The nanobody covered a patch of helix and adjoining loops, rich in basic side chains, on a bacterial Tyr recombinase domain-containing protein.

Target sequence: MSEMRLYDTAGNRLYLNAEERAAFLAVARCKPARDRTLCETLHFTGCRPSELLEITPARVDLSGGTITIRSLKKRKDASGNSKIVYRSVPVPPEYLDTLNMAHGIREAQKSRKQAAAPIWPLSRVRVWQIVKGIMIEAGIPEAPHRSPKGLRHGFGINATVNGIPLHMLQKWMGHAQLSTTAIYADAVGKEEQDIAARMWGQDSLGVRKSVVQ

Starting nanobody: DVQLVESGGGLVQPGGSLRLSCAASGFTLSKYDTGWFRQAPGKEREFIGAIAEFGDGPYYADSEQGRFTISRDNSKNTLYLQMNSLRPEDTAVYYCAKLDFRGDGIGNPDNYEYWGQGTLVTVSS

Modelled complex:
């Protein structure tokens, strides 16, 4: 299943909804530091597990409030012929404080060797195990969306519901084609009325839901 | 240089059990993620599960119903798939594979660099 869809052919949701994302985060925050910060990073950046595993202290901007992520352009080419692109994703300051306290980011940045070492020296299988275990504990049902991809789709949905422009979301998610990001525009569901109200002047000057937050 | 050789396939009755082995050479199994796939006739390769490097336990596909167990013996550099309560729909060629760093999904066969030749499992009365 390679197409970017939010529902499978049986109509099953392929993304974590708002309640599931909140439950996931609540359970993750009760875990040891490594597992907690790993899950928080996936949640707040929407990055892929392979991208998470490459994040180093050098890529954390504690004062600027961003994480720099190396985009691995996914190809079906077995040669490993990837285009290397970086993107910066804004993240909450509270999350960065947690990341710094758990992993000594500021101290690691004083050393070229430590600043270049991955924050989570784990395998992709281990990341999938951790995420699945926390999702099960959070009460997320056995379904196709109970995976890191479902969490990443949930990030895209959350961004769209909160009025993030698609071109900005495209940048944050590292999508080469805007058409890939555009799937999230179709999934606003219950929030569509709130978004449409902006056109009627009820919220046109100030986005109460934090387009700028 | 890198080789994966599956063995242990064969004919088994419904409800039976079978243990598949995957002997690795040319690399240290515990230093890489490795996994099991199967391919039934006329179907695409289906992910069963994978086991993490350095002794972390396995991850199973959500479609897995708890009948299969993946394990690794680092001293023999061998990956195992224990299959219990076998059914006719488990009939397939079973492959082990070494995960490559190039992709995201551990269940996507395109992210696996080296494959064994496969071992046939037939479940039939």

Residues were numbered sequentially along each chain, not by an antibody scheme. All structures were computer models, and every effect on binding was predicted from them rather than measured.

The patch centred on target residues S123 to K132, flanked by R48, S50 and R146. All three CDR loops of the binder reached it, as did framework residues Y60 and D62. Each mutant was made from the running best and compared with it.

The first substitution was D to E at position 104 in CDR3, where the aspartate formed a salt bridge with target R48 and a hydrogen bond with S50. The predicted effect on binding was detrimental. The mutant could not be placed reliably, and the starting design was kept. Since the charge was conserved, the extra methylene may have carried the carboxylate past its partners.

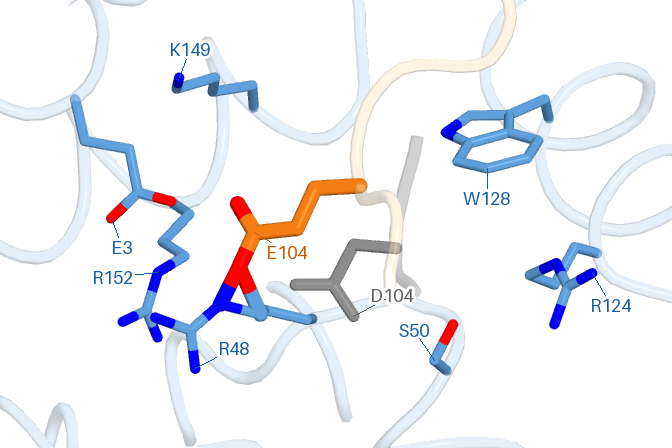
D to E at position 104, with the old side chain gray, the new one orange and target residues, including R48 and S50, blue. Only one of the repeated predictions is pictured each time, with dashes for its possible hydrogen bonds; the discussion ignores those that don't recur across predictions.

In CDR2, E to F at position 53 replaced a glutamate that rested against target S123. The modelled hold on the target became far tighter, and this mutant became the running best. The phenylalanine still lay against S123, while the binder's neighbouring F54 gained contact with target L122. An uncharged side chain probably cost less to shield from water and helped the loop settle.

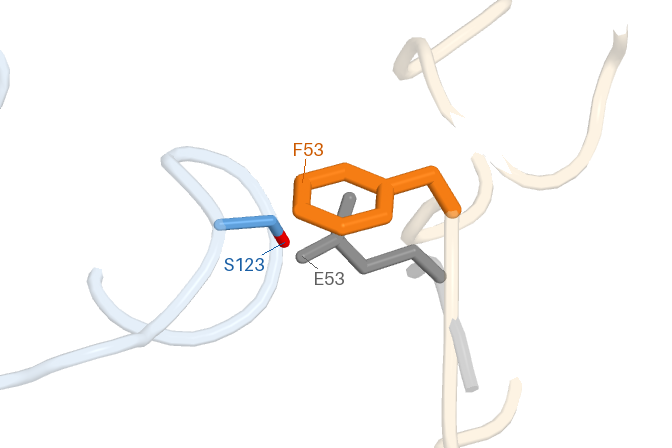
E to F at position 53, beside target S123.

The next mutant combined F to Y at position 54 with I to P at position 106. F54 had touched target L122, and I106, in CDR3, had nestled against target R124, V125 and W128. Versus the running best, this was predicted to be a far weaker binder. No dependable arrangement emerged, and the pair alone could not show which substitution was responsible.

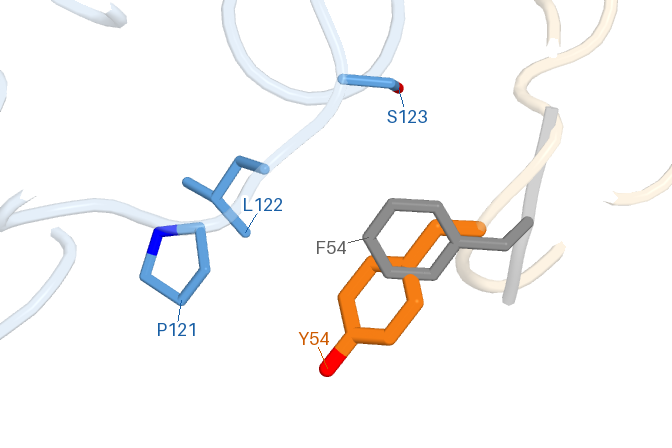
F to Y at position 54 in the double mutant, with target P121, L122 and S123.

F to Y at position 54 was then made alone, adding a hydroxyl to the ring that touched target L122. The computed association was about as strong as in the running best, which kept F54. The tyrosine contacted target P121 and L122 and hydrogen-bonded to the backbone of P121 through S123, perhaps merely replacing bonds to water. By inference, proline had caused the preceding loss, removing the isoleucine's packing or constraining CDR3.

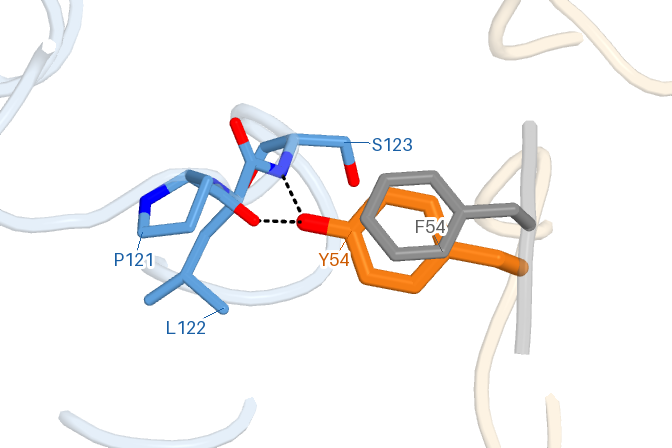
F to Y at position 54 alone, with target P121, L122 and S123.

In CDR1, D to L at position 33 replaced an aspartate that hydrogen-bonded to target S123 and the backbone of R124 and V125, and also touched V125. This greatly weakened predicted affinity and left no credible complex. The carboxylate had probably capped the exposed amides at the start of a target helix, which leucine could not do.

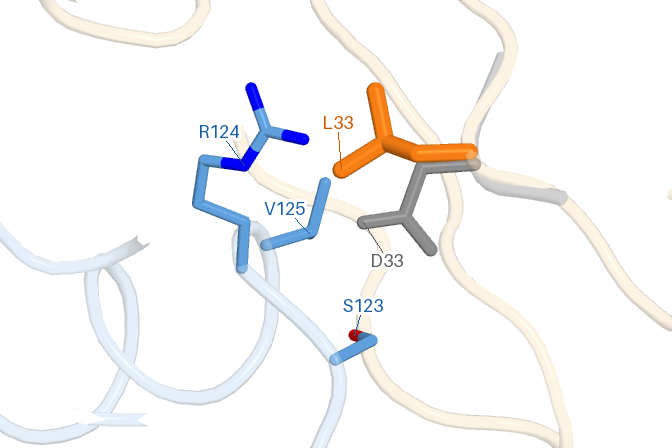
D to L at position 33, laid onto the earlier pose beside target S123, R124 and V125.

I to F at position 106 put an aromatic ring where isoleucine had met target R124, V125 and W128. The computed effect on binding was severely detrimental. With no trustworthy placement to inspect, a plausible explanation was that the ring was too bulky for the space.

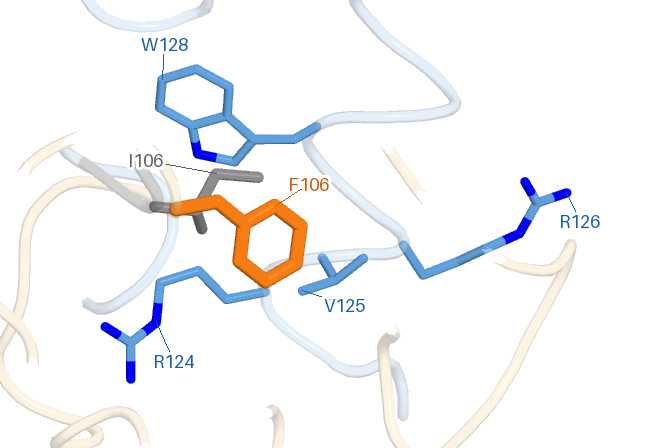
I to F at position 106, laid onto the earlier pose beside target R124, V125 and W128.

F to L at position 53 came together with G to L at position 103. F53 had leaned on target S123, and the backbone of G103, in CDR3, had hydrogen-bonded to target R124. The predicted hold was far looser, and the binding geometry was uncertain. A side chain at 103 might have crowded the loop, but neither substitution was isolated.

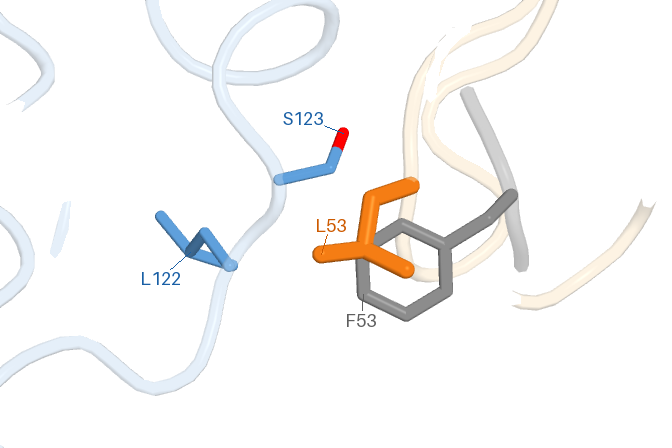
F to L at position 53, laid onto the earlier pose beside target L122 and S123.

F to W at position 101 enlarged a CDR3 residue that had engaged target R124 through a backbone hydrogen bond. The mutant was expected to bind about as well as the running best and was not carried forward. Tryptophan preserved that bond and reached target E54, a contact that apparently added little.

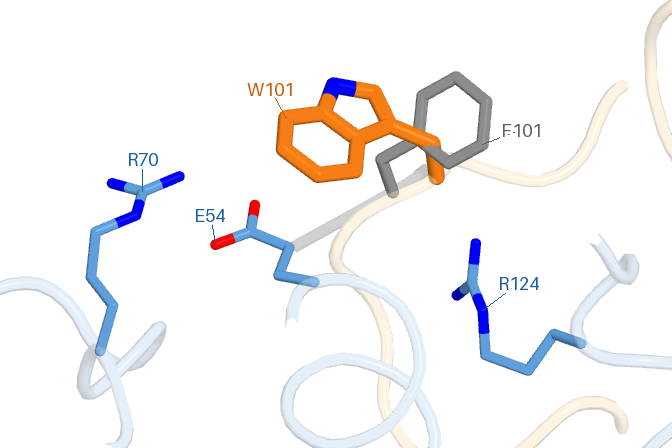
F to W at position 101, with target E54, R70 and R124.

A to V at position 52 added two methyl groups to a CDR2 residue lying against target V125. The modelled association was much weaker than in the running best. No reliable complex was obtained; the alanine had probably filled the available room already.

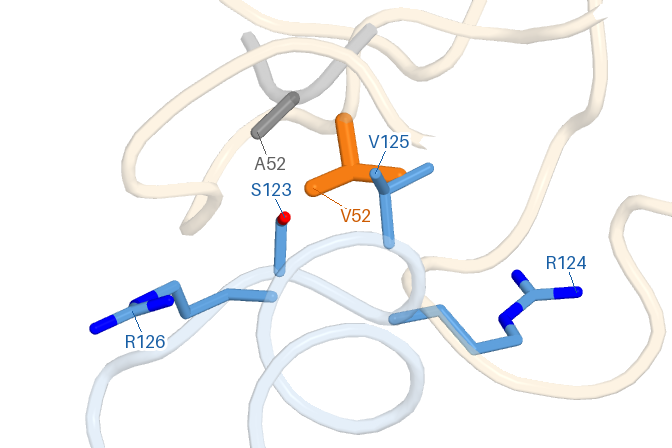
A to V at position 52, laid onto the earlier pose beside target S123 to R126.

D to N at position 33 exchanged the carboxylate that bonded to target S123 and the R124 and V125 backbone for an amide. This sharply reduced predicted affinity, leaving the binder's position unresolved. Because asparagine is nearly the same size, the site seemed to require the negative charge or both accepting oxygens.

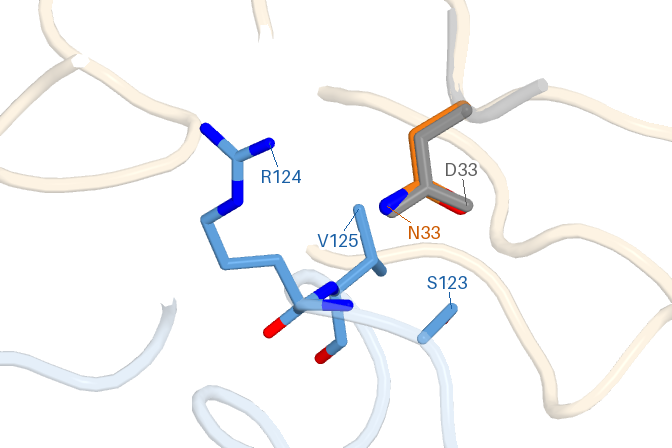
D to N at position 33, laid onto the earlier pose beside target S123, R124 and V125.

Another mutant joined D to Y at position 33 with D to G at position 100. D33 had held target S123 through V125, while the backbone of D100, in CDR3, had bonded to target R124. The predicted effect was strongly detrimental, with no convincing placement. Given the other substitutions at 33, losing that aspartate could have sufficed, so the glycine's part remained unknown.

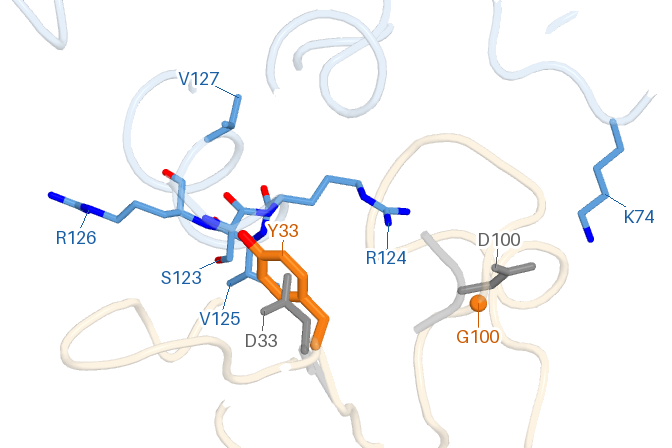
D to Y at position 33 and D to G at position 100, laid onto the earlier pose near target K74 and S123 to V127.

D to V at position 104 removed an aspartate that, in the running best, paired with target R48, touched P49 and hydrogen-bonded to S50, while its backbone bonded to W128. The computed hold became far looser. New contacts could not be assigned, but valine had no side-chain means of replacing the salt bridge or the bonds to S50.

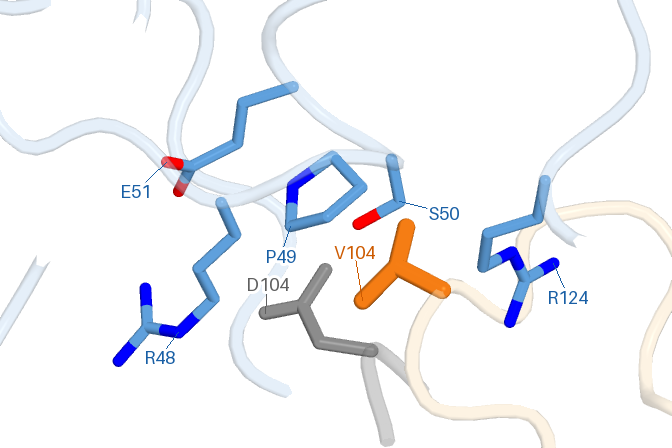
D to V at position 104, laid onto the earlier pose beside target R48, P49 and S50.

F to L at position 53 was next paired with F to R at position 101. The old residues had respectively touched target S123 and made a backbone hydrogen bond to target R124. This mutant was predicted to be the stronger binder and became the running best. Both contacts persisted; the binder's G103 gained a backbone hydrogen bond to target S50, while its F54 lost contact with target L122. A small adjustment of CDR3 may have helped, but the contacts did not clearly explain the gain, and neither substitution could claim it alone. The tolerance of L53 here suggested that leucine at 103 had been the earlier liability.

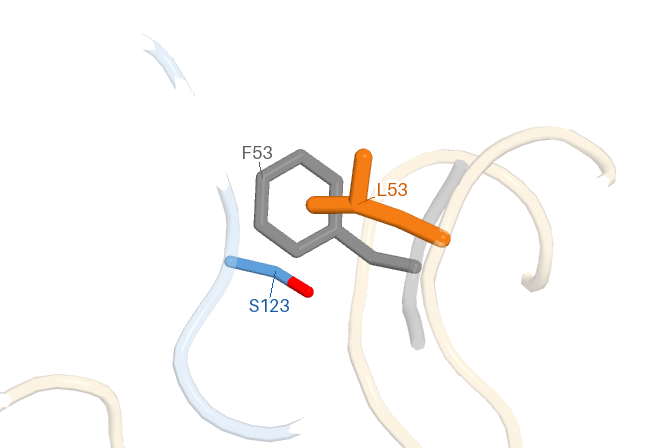
F to L at position 53, beside target S123.

G to E at position 103 was combined with I to L at position 106. The glycine's backbone had bonded to target S50 and R124, and the isoleucine had sat against R124, V125 and W128. The predicted association was far weaker than in the running best, and no dependable structure resulted. Lost glycine flexibility, altered branching at 106, or both could have been responsible.

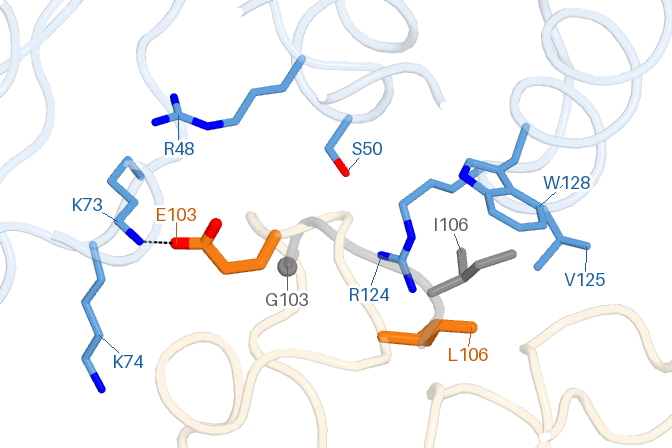
G to E at position 103 and I to L at position 106, near target S50, R124, V125 and W128.

I to W at position 106 brought the largest side chain to the isoleucine's place against target R124, V125 and W128. This greatly weakened computed affinity. The mutant found no reliable orientation, probably because the indole, like phenylalanine, did not fit.

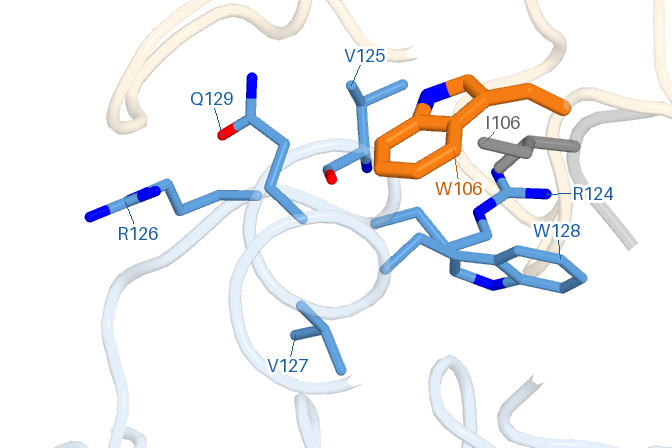
I to W at position 106, laid onto the earlier pose beside target R124 to Q129.

The best design overall differed from the start by E to L at position 53 and F to R at position 101. It was predicted to bind far better than the starting nanobody, although its interface was modelled with only moderate confidence.

Final nanobody: DVQLVESGGGLVQPGGSLRLSCAASGFTLSKYDTGWFRQAPGKEREFIGAIALFGDGPYYADSEQGRFTISRDNSKNTLYLQMNSLRPEDTAVYYCAKLDRRGDGIGNPDNYEYWGQGTLVTVSS

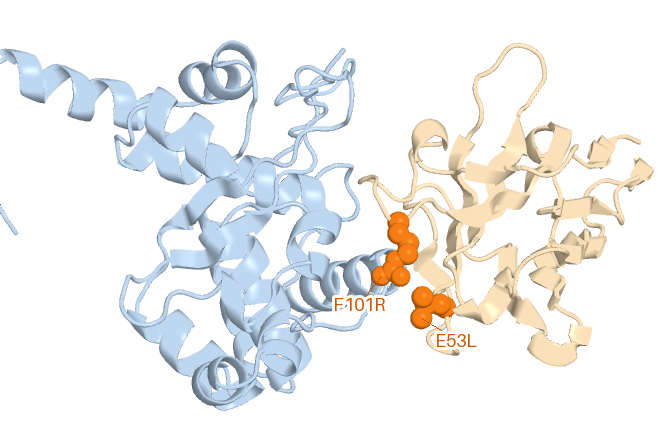
The final complex, with the target pale blue, the binder pale orange and the side chains that differ from the start as orange spheres.

The predictions favored a close fit around target R124 and V125, supported by precisely placed acids. On the binder, that meant aspartate at 33 for the start of the helix, aspartate at 104 for target R48, a small alanine at 52, isoleucine at 106 and probably glycine at 103. Binder D56 and D62 supplied further salt bridges, and Y59 lay against target W128, Q129 and K132, though none was varied. Position 53 fared better with a hydrophobic side chain than with glutamate, while 54 accepted tyrosine and 101 accepted tryptophan or, alongside L53, arginine. The changes to avoid, by these predictions, were neutralizing D33 or D104, lengthening D104, enlarging A52, placing a ring at 106 and, less certainly, adding a side chain at 103.